The most distinctive residue of this site is a tyrosine. It sits on a helix of the target, a Trafficking protein particle complex subunit 2-like protein from Parabasalia, and two different helices of the binder reach it. Around it lie other aromatic side chains, an aspartate and a strand edge rich in leucine and asparagine. The structures and the outcomes below are all computed from modelled interfaces; none has been measured in an experiment.

Target sequence: MFAVIGSNNLLFSLEMPSIDPSAADKMYQYQFMLYSSLDALDFSDPTAFHECIDTVDSNNISAYVTAGKTVFLLVHPRKKSDSIKKFFKHVHKAYTELLMNPFYQVGSIIENEKFKNTVLECSNLITG

Starting binder, a three-helix minibinder of 74 residues: SKREKRIRKYSKQFFQMRNLEELRKDRVILKRLHKKKKESPDADSPYNKRIIKYVELQLELVEKVIAEKEAAQN

The tyrosine is target Tyr28. In the starting model, binder Asp26 hydrogen-bonds to it and packs against it, joined by Ile29 and Leu30 from the same second helix and by Gln58 from the third. Helix 1 covers the rest of the site: Arg3 and Arg6 form salt bridges with target Asp39, Tyr10 lies among Ile5, Asn9, Leu10, Tyr35 and Leu38, and Phe14 packs on Ser13, Met27 and Gln31. On helix 3, Tyr54 meets target Phe32. This design is the first incumbent, and a new design replaces it only if its predicted binding is better.

The R6L, K9D variant, with both edits on helix 1, is compared with the incumbent, and its predicted binding is judged worse. The incumbent stays. Arg6 gives up its salt bridge with target Asp39 and its hydrogen bond to the backbone of Tyr35; Leu6 only packs on Leu38 and Asp39. Lys9 had bonded to the backbone of Asn8, whereas Asp9 makes no steady contact. Probably an uncharged leucine answers Asp39 poorly, though the two edits cannot be separated.

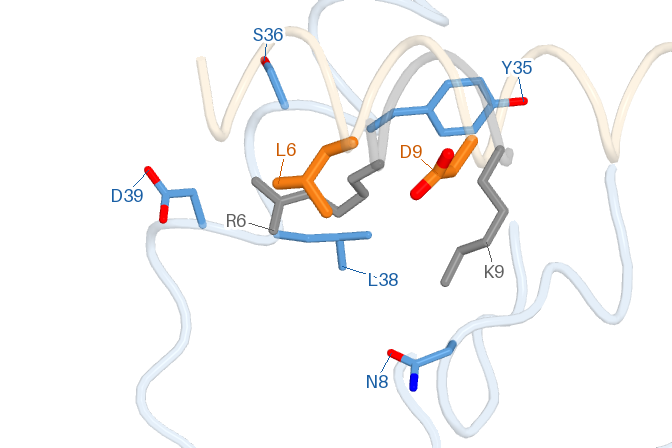
Binder edits R6L and K9D, old side chains gray and new ones orange, near target residues Asn8, Tyr35, Ser36, Leu38 and Asp39 in blue. Dashes in these pictures mark polar contacts in a single prediction; a bond that most other predictions lack is treated as absent in the text.

Q58A, on helix 3, has no appreciable effect on predicted binding, and the incumbent is kept. Gln58 packs on target Tyr28 and hydrogen-bonds to Gln31; Ala58 touches neither steadily. In the new model binder Tyr54 takes up both contacts and Phe15 also packs on Tyr28, which may be why the loss costs so little.

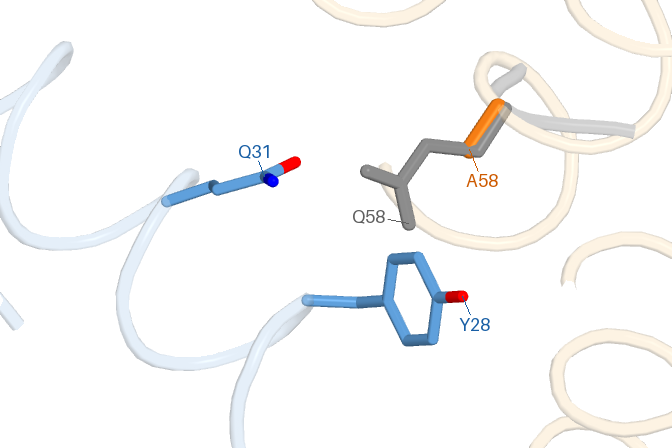
Binder edit Q58A beside target residues Tyr28 and Gln31.

For predicted binding to the target, the pair K9E and F14K on helix 1 is very harmful, and the incumbent stands. Before the edits, Lys9 bonds to the backbone of target Asn8 and Phe14 packs on Ser13, Met27 and Gln31. The new model is too uncertain to say what replaces these contacts. A charged lysine is likely a poor substitute for an aromatic ring at position 14, but the pair leaves the blame shared.

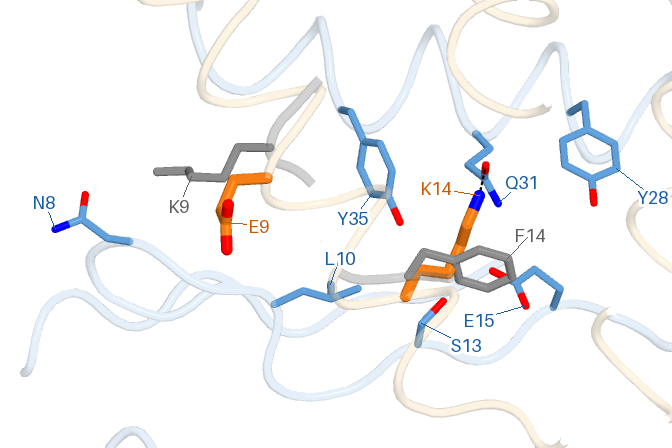
Binder edits K9E and F14K, with target residues including Asn8, Ser13, Met27's neighbor Tyr28, and Gln31.

In the L30A variant, the modelled bond with the target is much weaker than in the incumbent, which is retained. Leu30, on helix 2, packs on target Tyr28, and so does Ala30. Phe15 even adds a contact with that tyrosine, and the backbone of Asp26 hydrogen-bonds to it. The list of contacts therefore does not explain the drop; the smaller apolar surface of alanine is a plausible cause.

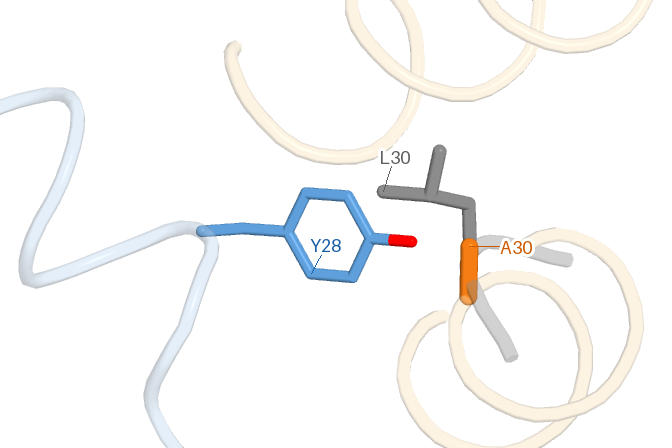
Binder edit L30A against target Tyr28.

My guess, following the prediction, is that R6S and L30S together weaken binding greatly. The incumbent remains. Arg6 on helix 1 had served target Tyr35, Leu38 and Asp39, and Leu30 on helix 2 had packed on Tyr28. The modelled position of the new serines is not reliable enough to describe. Small polar side chains offer neither the charge of arginine nor the apolar bulk of leucine, which may be the trouble, but the shares are unknown.

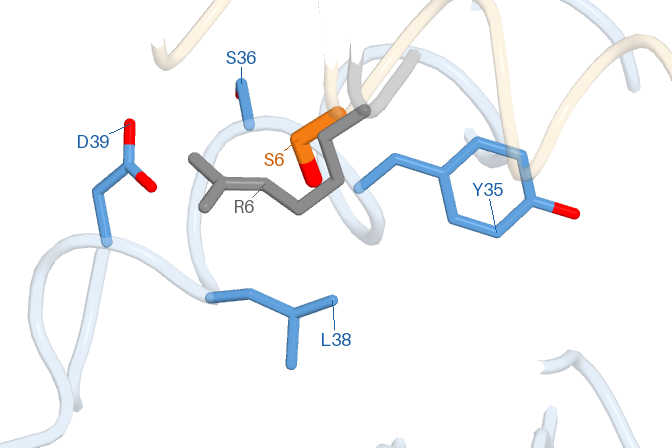
Binder edit R6S near target residues Tyr35, Ser36, Leu38 and Asp39.

The D26L variant, with its edit on helix 2, is set against the incumbent, and its predicted binding is judged far worse. It is not carried forward. Asp26 both hydrogen-bonds to target Tyr28 and packs on it. No trustworthy placement of Leu26 is available, but a leucine side chain cannot form that hydrogen bond, and this is the likeliest reason for the fall.

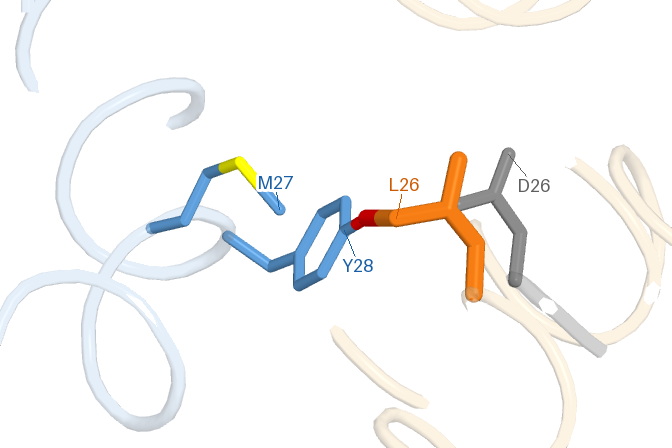
Binder edit D26L near target residues Met27 and Tyr28.

I51L and Q58L, both on helix 3, improve predicted binding together, and this design becomes the incumbent. Residue 51 packs on target Gln29 before and after. Leu58 keeps the packing on Tyr28 but drops the hydrogen bond to Gln31, and Lys9 now packs on Asn8. An apolar side chain may suit the tyrosine ring better than glutamine does, yet the gain belongs to the pair, since neither edit is tested alone.

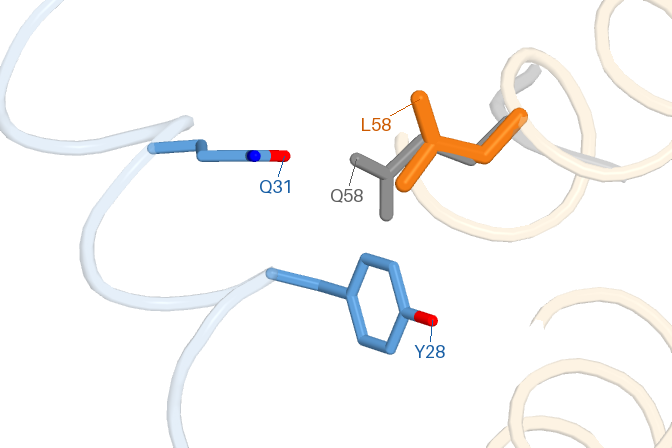
Binder edit Q58L beside target residues Tyr28 and Gln31.

For predicted binding to the target, Y54D on helix 3 is very harmful, and the incumbent is unchanged. Asp54 still packs on target Phe32, as Tyr54 does, but elsewhere Arg3 loses its salt bridge with Asp39 and Arg6 its hydrogen bond to the backbone of Tyr35. A small charged group is probably a poor partner for the Phe32 ring.

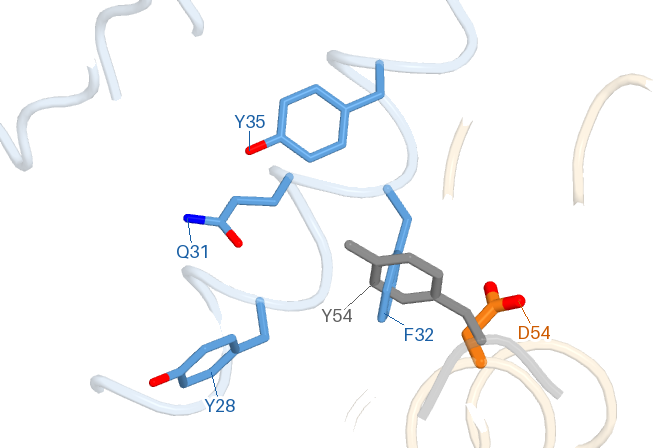
Binder edit Y54D near target residues Tyr28, Gln31, Phe32 and Tyr35.

In the D26V, L30W variant, the modelled bond with the target is far weaker than in the incumbent, which is kept. Both residues sit on helix 2 and both pack on target Tyr28, Asp26 with a hydrogen bond as well. The contacts of the new side chains cannot be read with confidence. Valine cannot replace that hydrogen bond, a likely part of the cost; what the larger tryptophan contributes is unclear.

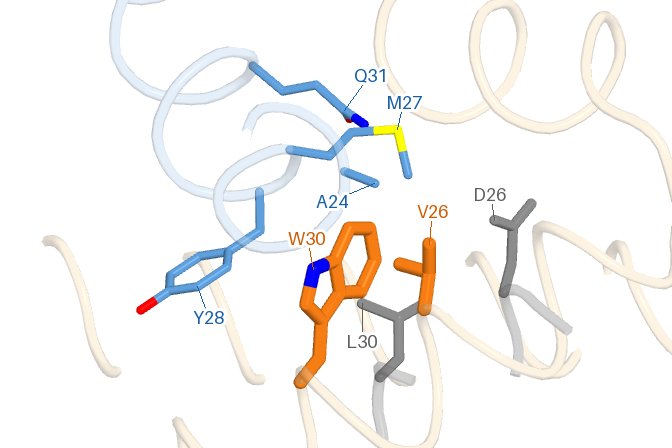
Binder edits D26V and L30W near target residues Ala24, Met27, Tyr28 and Gln31.

My guess, again from the prediction, is that Y54S weakens binding severely, so the incumbent holds. Ser54 keeps some packing on target Phe32, but binder Arg50 loses its own contact there, and the hydrogen bonds from Arg6 to the backbone of Tyr35 and from Gln13 to Asn9 disappear. Serine, small and polar, likely covers too little of the Phe32 ring.

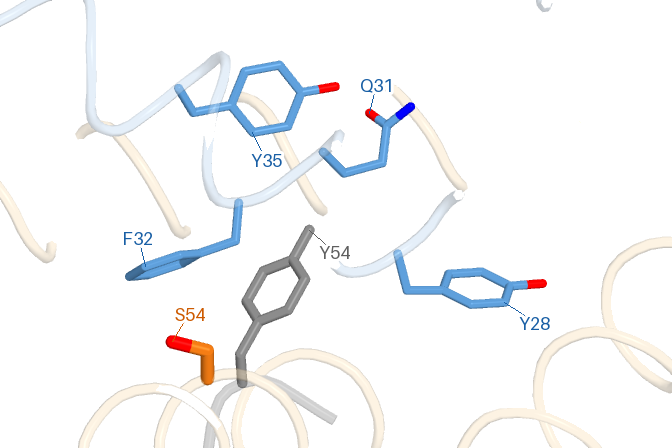
Binder edit Y54S near target residues Tyr28, Gln31, Phe32 and Tyr35.

The Y10D, Y54F variant is weighed against the incumbent, and its predicted binding is judged worse. It is set aside. On helix 1, Tyr10 packs on target Ile5, Asn9, Tyr35 and Leu38; Asp10 loses Ile5 and Leu38, though it gains hydrogen bonds to Tyr35 and to the backbone of Leu10. On helix 3, Phe54 packs on Gln31 as well as Phe32. Arg6 also loses its contacts with Tyr35, Leu38 and Asp39. A charged aspartate probably suits the apolar part of this pocket poorly, but the pair alone does not settle which edit does the damage.

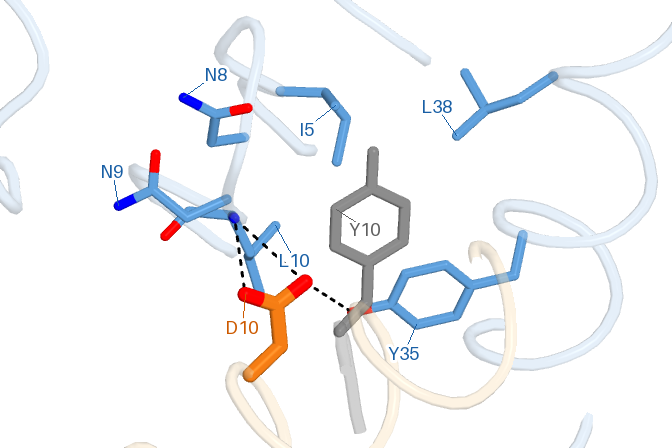
Binder edit Y10D among target residues Ile5, Asn8, Asn9, Leu10, Tyr35 and Leu38.

Y54F, now alone, improves predicted binding and is carried forward as the incumbent. Phe54 packs on target Gln31, Phe32 and Tyr35, where Tyr54 met only Phe32. Lys9 gains a hydrogen bond to Asn9, and Tyr10 one to Asn8. Losing the hydroxyl while keeping the ring seems to suit this largely aromatic surface. The comparison also isolates Y10D as the harmful member of the previous pair.

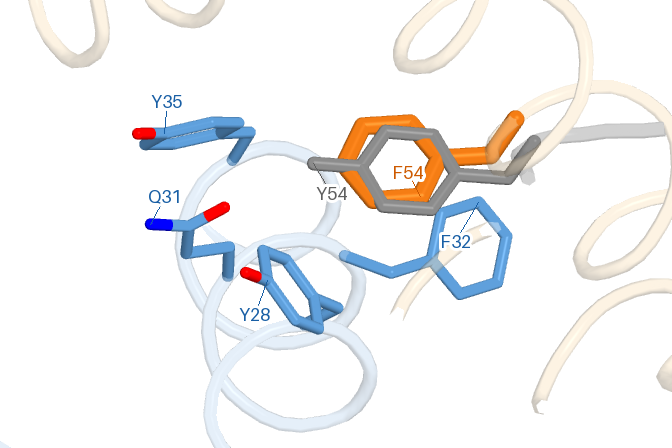
Binder edit Y54F near target residues Tyr28, Gln31, Phe32 and Tyr35.

For predicted binding to the target, K2R at the start of helix 1 is inconsequential, and the incumbent stays. Neither Lys2 nor Arg2 makes a steady contact with the target, and the positive charge is the same, so little change is to be expected.

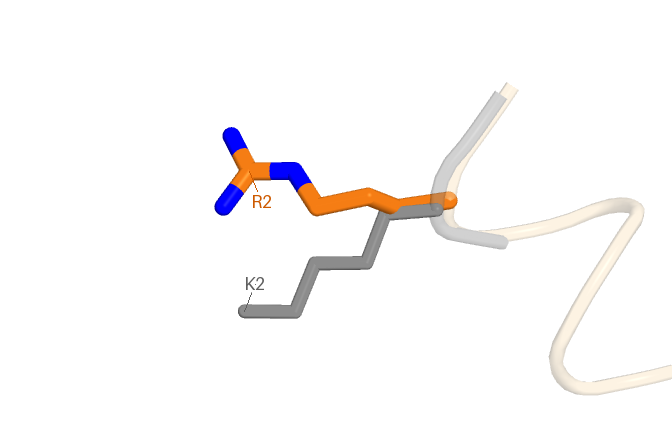
Binder edit K2R, with no target residue close enough to be drawn.

In the K9R, L33V variant, the modelled bond with the target is about as strong as in the incumbent, which is retained. Lys9 on helix 1 hydrogen-bonds to target Asn9 and to the backbone of Asn8; Arg9 only packs on Asn8. Leu33 on helix 2 packs on Tyr28, while Val33 merely grazes Asp25. These losses would suggest a cost, and the contacts do not explain why none is predicted.

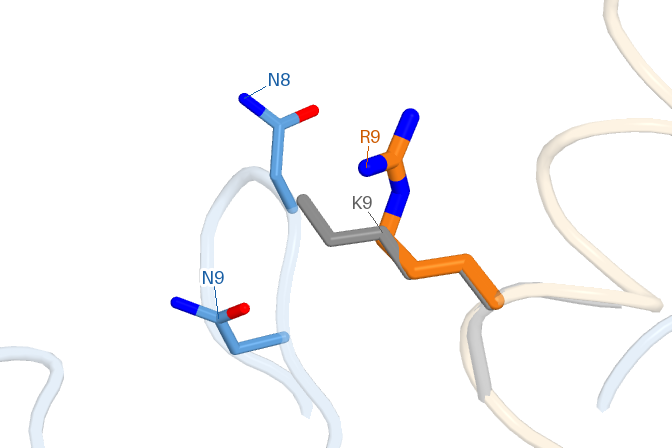
Binder edit K9R near target residues Asn8 and Asn9.

My guess, in line with the prediction, is that R6N and F54N together weaken binding greatly. The incumbent is kept. Asn6 has only marginal contact with target Tyr35, Leu38 and Asp39, without arginine's salt bridge. Asn54 keeps Phe32 but loses Gln31 and Tyr35. A small polar side chain likely fills the place of the Phe54 ring badly, though the edits share the result.

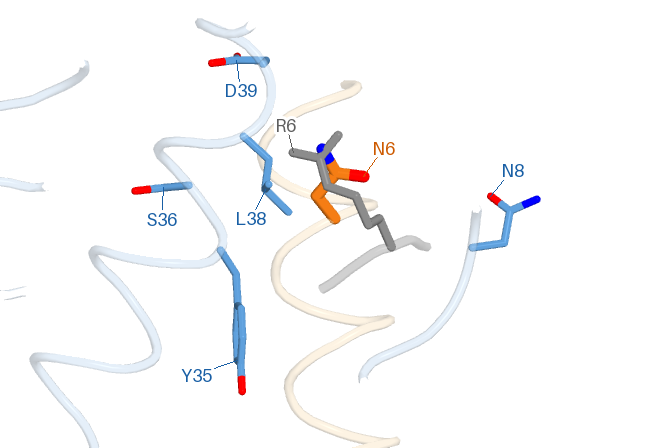
Binder edit R6N near target residues Asn8, Tyr35, Ser36, Leu38 and Asp39.

The F14I variant, edited on helix 1, is held up against the incumbent, and its predicted binding is judged far worse. It is not adopted. Phe14 packs on target Ser13, Met27 and Gln31; Ile14 packs on Leu10 instead. Hydrogen bonds from Lys9 and Gln13 to Asn9, and from Tyr10 to Asn8, are lost too. Isoleucine is apolar but has no ring, so aromatic bulk appears to matter here.

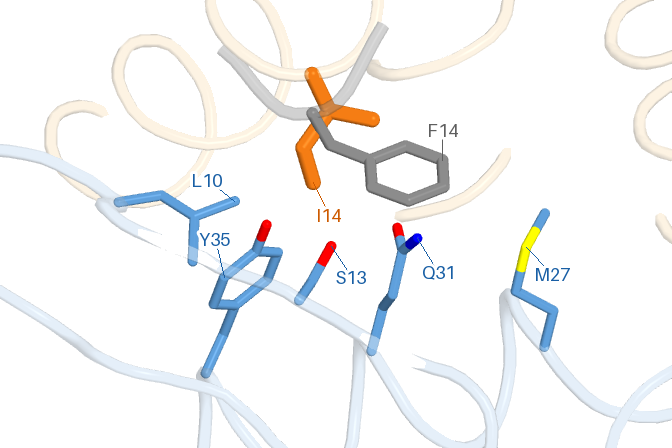
Binder edit F14I near target residues Leu10, Ser13, Met27, Gln31 and Tyr35.

L33S and L51K together weaken predicted binding greatly, and the incumbent stands. On helix 2, Leu33 packs on target Tyr28 and Ser33 reaches nothing steadily. On helix 3, Leu51 packs on Gln29 and Phe32, while Lys51 has only a slight contact with Gln29. Exchanging two apolar side chains for polar ones probably costs packing, but how much each contributes is not known.

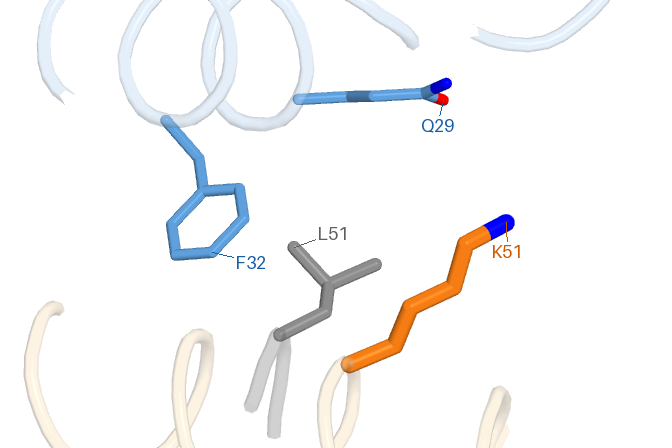
Binder edit L51K near target residues Gln29 and Phe32.

The best design overall is the incumbent carrying I51L, Q58L and Y54F, and its predicted binding is far better than that of the starting design.

Final binder sequence: SKREKRIRKYSKQFFQMRNLEELRKDRVILKRLHKKKKESPDADSPYNKRLIKFVELLLELVEKVIAEKEAAQN

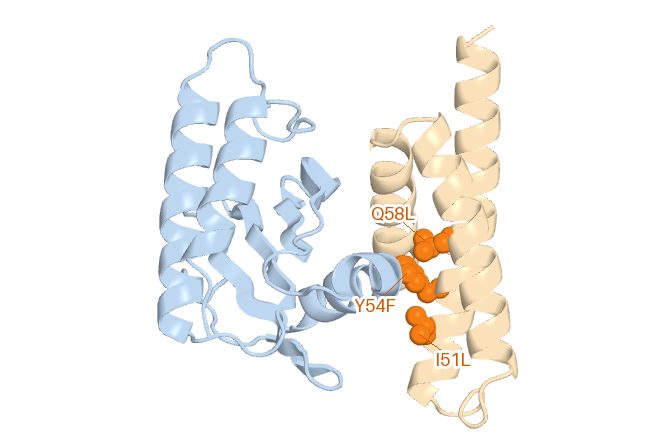
The whole final complex, target pale blue and binder pale orange, with the side chains that differ from the start as orange spheres.

What the predictions favor is a binder that surrounds target Tyr28 with apolar side chains while keeping one hydrogen bond to it. Asp26 supplies that bond, and its replacement by leucine alone is very costly. Leu30 needs its bulk, since even alanine is predicted to fail badly. Position 58 tolerates alanine, and leucine there belongs to a favorable pair.

Against target Phe32, position 54 calls for an aromatic ring, with phenylalanine preferred to tyrosine; aspartate and serine are both very costly, and asparagine appears only in a poor pair. Leucine at 51 fits the same apolar face, and lysine there is suspect but untested alone. On helix 1, Phe14 should remain aromatic and Tyr10 should not become aspartate.

Arg6 is best kept for Asp39 and Tyr35: every design that replaces it is predicted to be worse, though always alongside a second edit. At position 9 a positive charge looks safe, while acidic residues occur only in losing pairs. Position 2 is free to vary between lysine and arginine. Above all, the predictions advise against small or polar side chains where the binder meets the target's aromatic residues, with Asp26 the clear exception.